The target is a CENP-V/GFA domain-containing protein from Pseudomonadota.

Target sequence: MNMYTGSCLCGGVAFEIDGELEPIQVCHCQQCRKAQGTALVTNIPVETTQLRWVRGEDLLKGYESTPGKQRVFCRECGSPVLSRLESLPGVVRIRAGLLNEALVTRPAFHFYVDSACNWWSIDDDLPQYPAGRS

Starting nanobody, numbered sequentially along the chain: QVQLVESGGGLVQVGGSLRLSCVVSGSISIKGYLGWYRQAPGKRREMVADIGSFGETNYAGSVKGRFTISRDNAKKTSYLQMNNVKPEDTGVYYCRLLWRPSYWGQGTQVTVSS

Folding the sequences together gives this model.
């Protein structure tokens, strides 16, 4: 039985994930790069039934970056926490970097690679998708 | 240990339909992405379709609108419904559980004849 914990940078937002984690998705889209200030974003899709807010749910703020897509972060420290889509209810995409424990799960694929920055190279043999997954 | 077994391949006429199945066995719950890849003689193995645990799908452009991927998590099974098949769909079709490491099936032959 796996239990994972995570938090934002300031510790004000904290959560637990109960059970096995999905493989990590590696997103290269421009919105992800701008939202996090990074070359890519590593996300773990998590069923909301697996996720429990331990503290600070009231510190979460959402930004609707496109219709039906919310990007959620800690309003106190700015840490990105998750994103969610109206078209996939019951699932959130947690930012993998917030997890405290060593992970068994690993990256599975890269997507939106047509939008990848030119200063960071993919050097693994994982599948690469030019755009989104459907 | 995880094993993937394909079935449902065979001979099909141009314009016909065929349904492939891939059963995943092993001691772990099925997470991640299930996919179908194909390899024609003398060509590289190429992605055909894949589907995530929550039903999100991805298709190669050459099969979009003709093939439909689905999964049944209770049966640990992935399906590829191939409709309106064409001669270029001929090849060995492989099931893949996309994880690290990836797991592959042994393949099932699909031959499209006129």
């Amino acid at each position: 039985m796996n239990m994972y914990t995570g938090s934002c940078l300031c510790g004000g937002v904290a959560f637990e994930i109960d059970g096995e984690l999905e493989p990590i998705q590696v997103c290269h889209c421009q919105q992800c790069r701008k939202a996090q200030g990074t070359a890519l974003v590593t996300n773990i899709p998590v069923e909301t039934t697996q996720l429990r807010w331990v503290r600070g749910e009231d510190l979460l703020k959402g930004y609707e970056s496109t219709p039906g897509k919310q990007r959620v972060f800690c309003r106190e420290c700015g840490s990105p926490v998750l994103s969610r889509l109206e078209s996939l209810p019951g699932v959130v995409r947690i930012r993998a970097g917030l997890l405290n424990e060593a992970l068994v799960t690993r990256p599975a694929f890269h997507f939106y690679v047509d939008s990848a920055c030119n200063w960071w190279s993919i050097d693994d043999d994982l599948p690469q998708y030019p755009a989104g997954r459907s | 240990q995880v094993q993937l077994v394909e079935s449902g391949g065979g001979l099909v006429q141009v314009g016909g339909s065929l349904r492939l199945s891939c059963v995943v066995s092993g001691s772990i719950s099925i997470k991640g992405y299930l996919g179908w890849y194909r390899q024609a003689p003398g060509k590289r193995r190429e992605m055909v379709a894949d589907i995530g645990s929550f039903g999100e799908t991805n298709y190669a452009g050459s099969v979009k609108g003709r093939f439909t991927i689905s999964r049944d998590n209770a049966k640990k099974t992935s399906y590829l419904q191939m409709n309106n098949v064409k001669p270029e769909d001929t090849g060995v079709y492989y099931c893949r559980l996309l994880w690290r490491p990836s797991y592959w099936g042994q393949g099932t032959q699909v031959t499209v004849s006129s």

All structures and binding effects described here were predicted by computer, and none was measured.

## Mutant 1: D50E

The edit D50E, in the nanobody's CDR2, decreased predicted affinity. Glutamate kept the negative charge on a longer side chain, but neither this mutant nor the starting design, our template, could be placed reliably on the target.

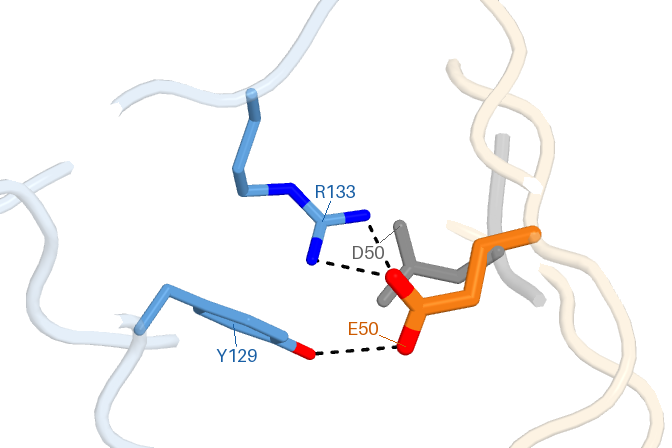
D50E beside the target's Tyr129 and Arg133, with the old side chain in gray, the new one in orange and target residues in blue. Throughout, dashed lines are the polar contacts of just the one model drawn; only those that persist from model to model count as bonds in the text.

## Mutant 2: D50W

With D50W, the nanobody ranked lower than the template. Trading the small acid for a bulky aromatic left the binding mode unresolved, so there were no contacts to interpret.

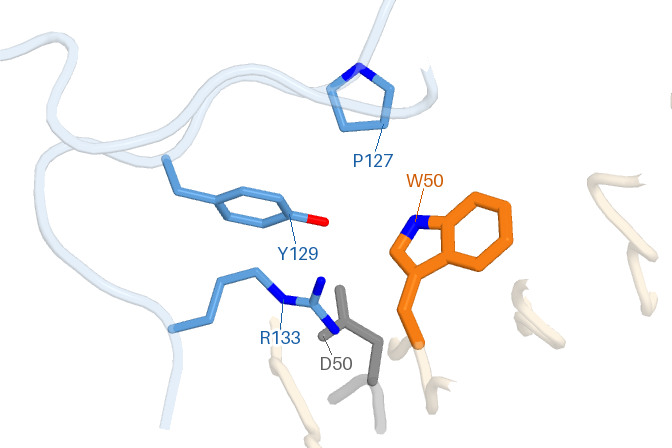
D50W with the target's Pro127, Tyr129 and Arg133.

## Mutant 3: F54I

F54I, also in CDR2, made a poorer predicted binder. A branched aliphatic side chain replaced the flat ring, and the complex remained too uncertain to say why that mattered.

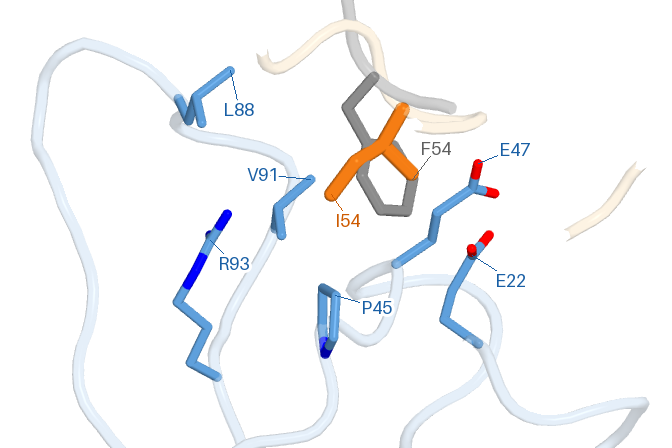
F54I with the target's Glu22, Pro45, Glu47, Leu88, Val91 and Arg93.

## Mutant 4: D50Y and R100Q

Combining D50Y with the CDR3 edit R100Q lowered predicted affinity. Each edit removed a charge, but no dependable pose emerged and their effects could not be separated.

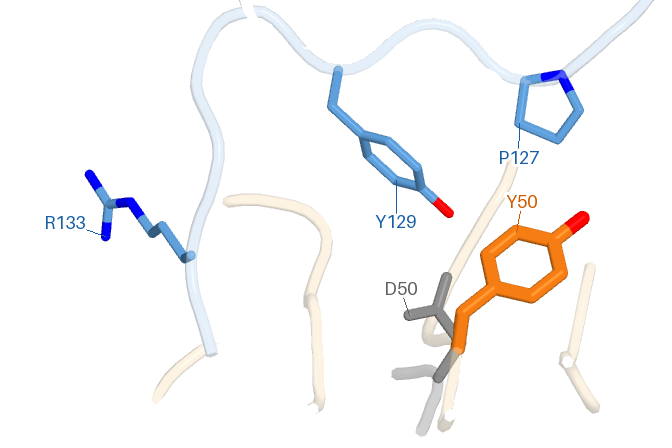
D50Y with the target's Pro127, Tyr129 and Arg133.

## Mutant 5: F54S

The F54S mutant was expected to be a weaker binder. Like isoleucine, the small polar serine was no improvement on phenylalanine, and its placement was uncertain.

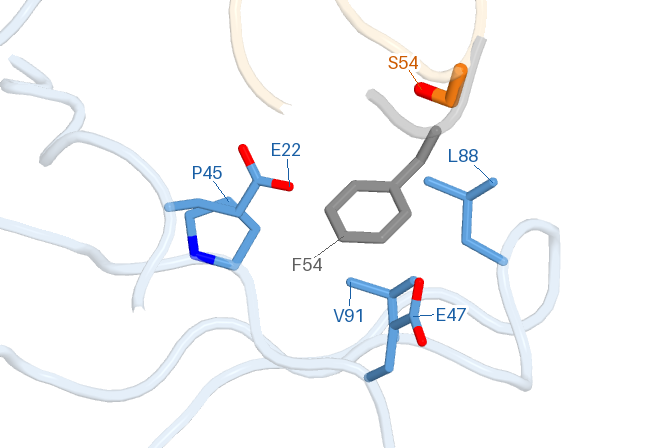
F54S with the target's Glu22, Pro45, Glu47, Leu88 and Val91.

## Mutant 6: Y33F

Y33F, in CDR1, ranked lower. It removed only a hydroxyl, and without a trustworthy complex the loss could not be tied to a particular hydrogen bond.

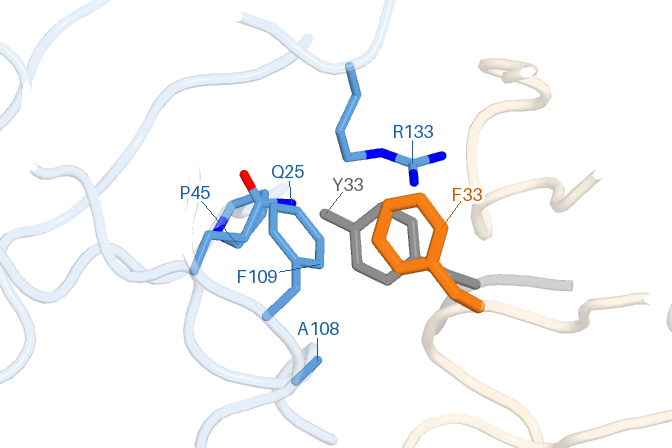
Y33F with the target's Gln25, Pro45, Ala108, Phe109 and Arg133.

## Mutant 7: K31D

Reversing a CDR1 charge with K31D decreased predicted affinity. The binding mode was still unsettled, and the starting design stayed the template.

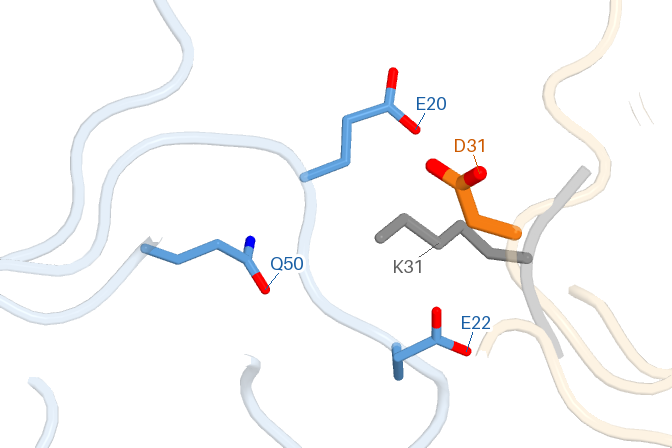
K31D with the target's Glu20, Glu22 and Gln50.

## Mutant 8: S53N and N58V

Together, the CDR2 edits S53N and N58V gave a far better predicted binder, which became the template. The nanobody now had a well-defined pose. Its Asn53 lay against the target's Glu22 and hydrogen-bonded to it, while its Val58 packed against the target's Tyr129 and Arg133.

An amide can donate a hydrogen bond to a carboxylate, and valine suits an aromatic ring and the hydrocarbon stem of an arginine. Both edits made chemical sense, but neither was tested alone, so the credit belongs to the pair.

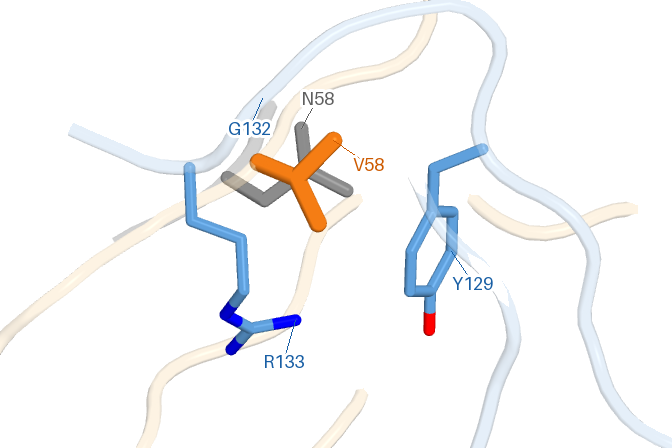
N58V with the target's Tyr129, Gly132 and Arg133.

## Mutant 9: F54I

On the new template, F54I sharply decreased predicted affinity. The nanobody's Phe54 had touched the target's Glu22, Pro45, Glu47, Leu88 and Val91, whereas isoleucine reached only Val91. The broad ring probably covered a surface that smaller side chains could not.

Nearby, the nanobody's Lys31 lost its salt bridge to the target's Glu22, and its Gly32 lost a backbone hydrogen bond to the same residue. New contacts, including a salt bridge from the nanobody's Glu56 to the target's Arg133, evidently did not compensate.

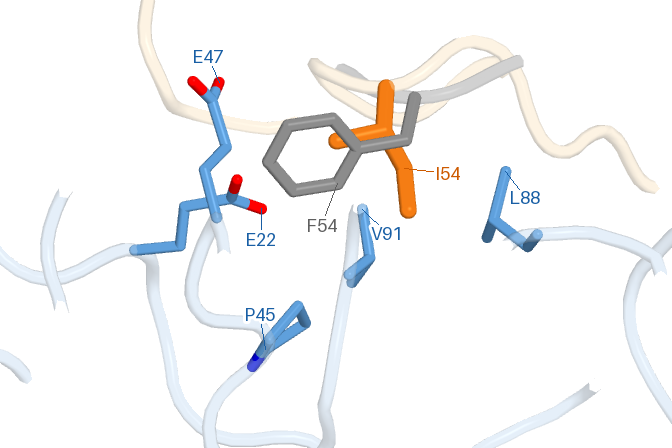
F54I with the target's Glu22, Pro45, Glu47, Leu88 and Val91.

## Mutant 10: Y33S and R100I

The mutant carrying Y33S and R100I ranked far lower. The nanobody's Tyr33 had packed against the target's Pro23, Ala108, Phe109 and Arg133 and hydrogen-bonded to Gln25. Serine offered only a hydrogen bond to Arg133. At nanobody position 100, isoleucine exchanged arginine's contact with the target's Val104 for Pro23, Thr105 and Arg106.

The nanobody's Lys31 and Gly32 again lost their bonds to the target's Glu22. The missing ring is a plausible cause of the drop, though the second edit prevents a firm assignment.

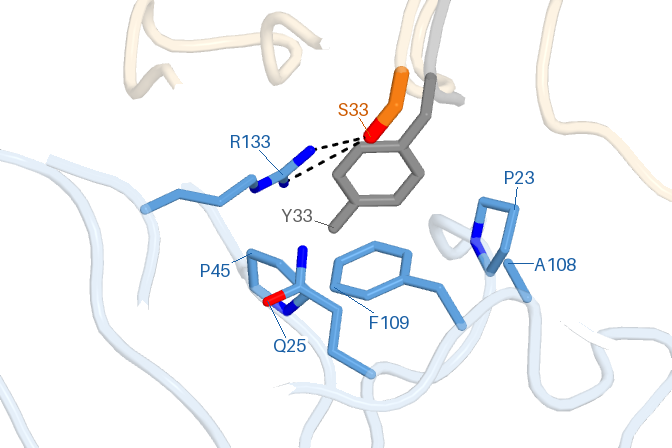
Y33S with the target's Pro23, Gln25, Pro45, Ala108, Phe109 and Arg133.

## Mutant 11: L98Y

L98Y, in CDR3, increased predicted affinity and was carried forward. Leucine had touched the target's Pro127. Tyrosine instead rested on the target's Pro23 and Ala108 and hydrogen-bonded to the backbone of Pro107, a good use of a nonpolar ring with a polar tip.

The nanobody's neighboring Trp99 also gained packing against the target's Glu20, Leu21 and Glu22, while its Lys31 let go of Glu20 and Glu22. The added aromatic packing seems to have outweighed that lost salt bridge.

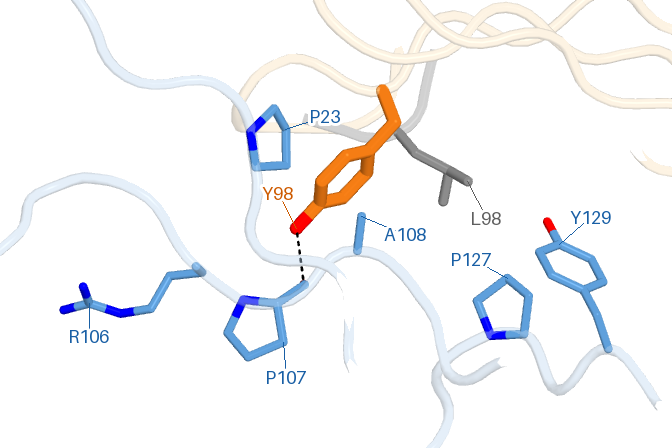
L98Y with the target's Pro23, Arg106, Pro107, Ala108, Pro127 and Tyr129.

## Mutant 12: D50V

D50V was expected to be a much weaker binder. In the template, the nanobody's Asp50 formed a salt bridge with the target's Arg133. Valine cannot do this, and the mutant no longer had a reliable pose. The charge probably mattered, although glutamate's result on the starting design hints that length did too.

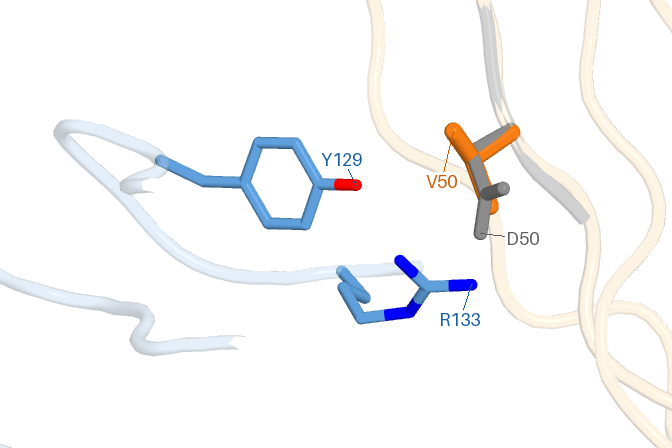
D50V laid onto the template's pose, with the target's Tyr129 and Arg133.

## Mutant 13: T57R and R100H

Predicted affinity fell with T57R and R100H. Nanobody position 57 kept its hydrogen bond to the target's Ser134, which joins backbone to backbone and needs no particular side chain. The nanobody's Arg100 had packed against the target's Val104 and Thr105, while histidine touched only Thr105. Shorter reach may have contributed, but either edit could have been responsible.

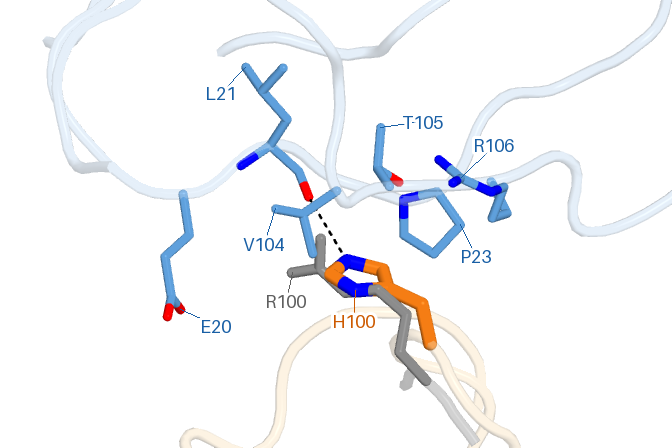
R100H with the target's Glu20, Leu21, Pro23, Val104, Thr105 and Arg106.

## Mutant 14: T57S and V58Y

Pairing T57S with V58Y produced a far poorer predicted binder. The backbone bond to the target's Ser134 survived again. The nanobody's Tyr58 kept valine's contact with the target's Tyr129 but touched Pro130 in place of Arg133, and its Asp50 gained a hydrogen bond to Tyr129. A compact side chain may fit better beside the arginine, though these modest contact changes do not fully explain so large a drop.

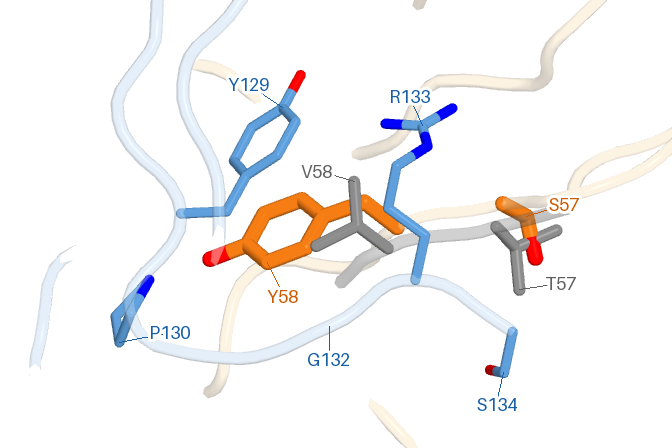
V58Y and T57S with the target's Tyr129, Pro130, Gly132, Arg133 and Ser134.

## Mutant 15: G32M and R100Y

With G32M and R100Y, the design ranked far below the template. The pose shifted. The nanobody's Gly32 had made a backbone hydrogen bond to the target's Glu22, whereas methionine merely grazed Pro23. The nanobody's Tyr100 sat against the target's Pro107, Asp124 and Leu126, having left Val104 and Thr105.

The nanobody gained CDR1 contacts with the target's Glu20, but its Tyr33, Met47 and Phe54 lost packing against the target's Ala108, Tyr129 and Pro45, respectively. Either new side chain might have forced the move.

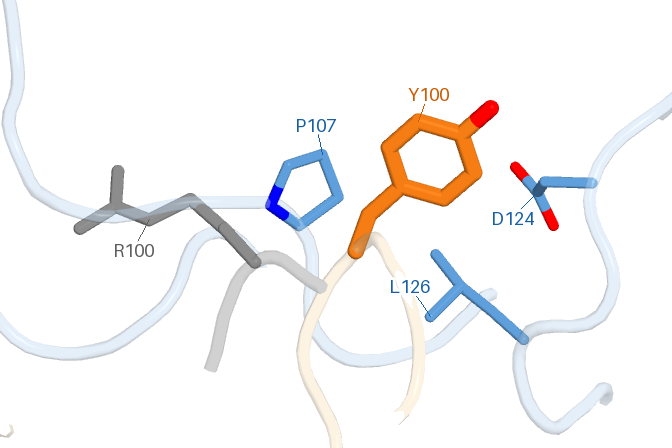
R100Y with the target's Pro107, Asp124 and Leu126, showing the old binder laid onto the new pose.

## Mutant 16: Y33V

Y33V on its own caused a large decrease in predicted affinity. The nanobody could no longer be positioned with confidence. Valine lacks both the ring that spanned the target's Pro23, Ala108, Phe109 and Arg133 and the hydroxyl that could bond to Gln25. Since phenylalanine also ranked lower on the starting design, both features may count.

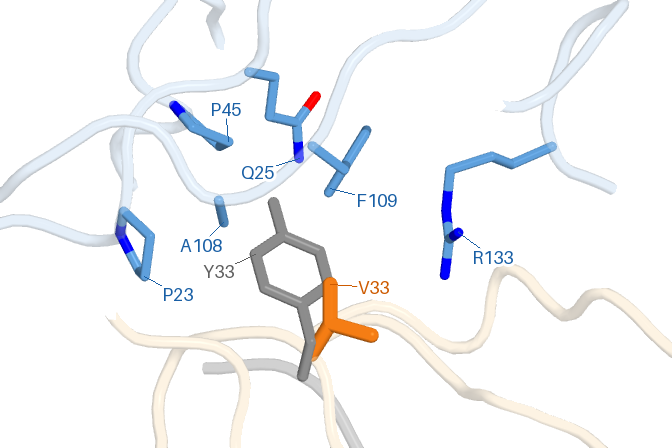
Y33V with the target's Pro23, Gln25, Pro45, Ala108, Phe109 and Arg133.

## Mutant 17: E56D

The CDR2 edit E56D was expected to give a stronger binder, and it was kept. The nanobody's Glu56 had hydrogen-bonded to the target's Gln25, packed against Arg133 and bonded to that arginine through the backbone. Aspartate gave up Gln25, retained both Arg133 contacts and added a salt bridge to it. The shorter side chain apparently held its charge in a better place.

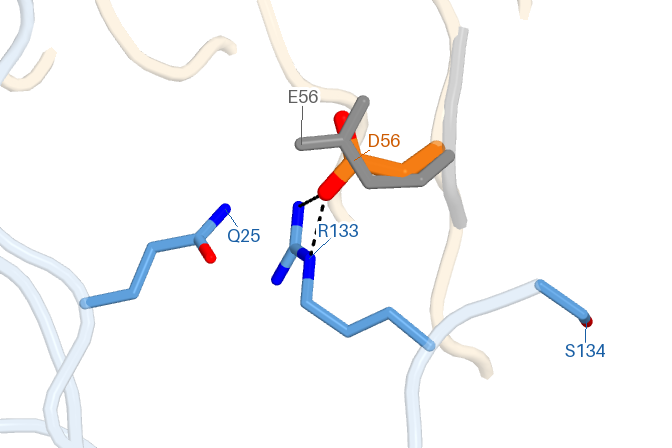
E56D with the target's Gln25, Arg133 and Ser134.

## What this target wants

The best design carried S53N, E56D, N58V and L98Y. It ranked far higher than the start and had a confidently predicted interface.

Final sequence: QVQLVESGGGLVQVGGSLRLSCVVSGSISIKGYLGWYRQAPGKRREMVADIGNFGDTVYAGSVKGRFTISRDNAKKTSYLQMNNVKPEDTGVYYCRLYWRPSYWGQGTQVTVSS

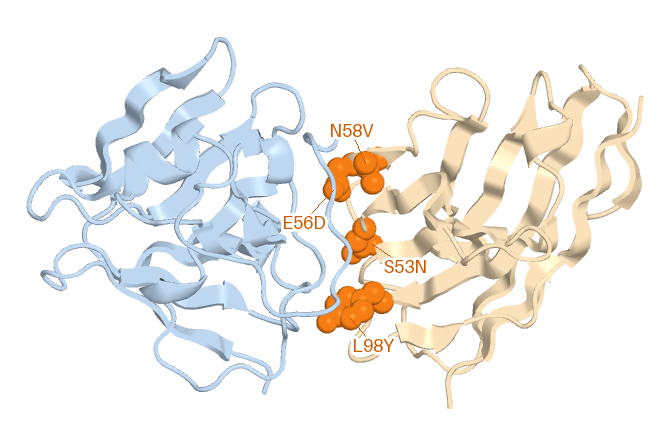
The final complex, with the target in pale blue, the nanobody in pale orange and side chains that differ from the start as orange spheres.

The predictions favor surrounding the target's Arg133 with short acids, the nanobody's Asp50 and Asp56, and a compact hydrophobe, Val58. Val58 and the framework's Met47 also cover the target's Tyr129, while the backbone of Thr57 pairs with the target's Ser134.

Elsewhere, they favor aromatic rings. The nanobody's Tyr33 and Tyr98 share the target's Pro23 and Ala108, each adding a hydrogen bond. Its Phe54 covers the target's Pro45, Glu47 and Val91, and its Trp99 lies along target residues Glu20 to Pro23. The target's Glu22 takes hydrogen bonds from the nanobody's Asn53 and Gly32 backbone.

The clearest things to avoid, by these predictions, are shrinking the rings at nanobody positions 33 and 54 and removing the acid at 50. Bulk at 32 or 58 and replacements for Thr57 or Arg100 also look unfavorable, but those were tested only in pairs.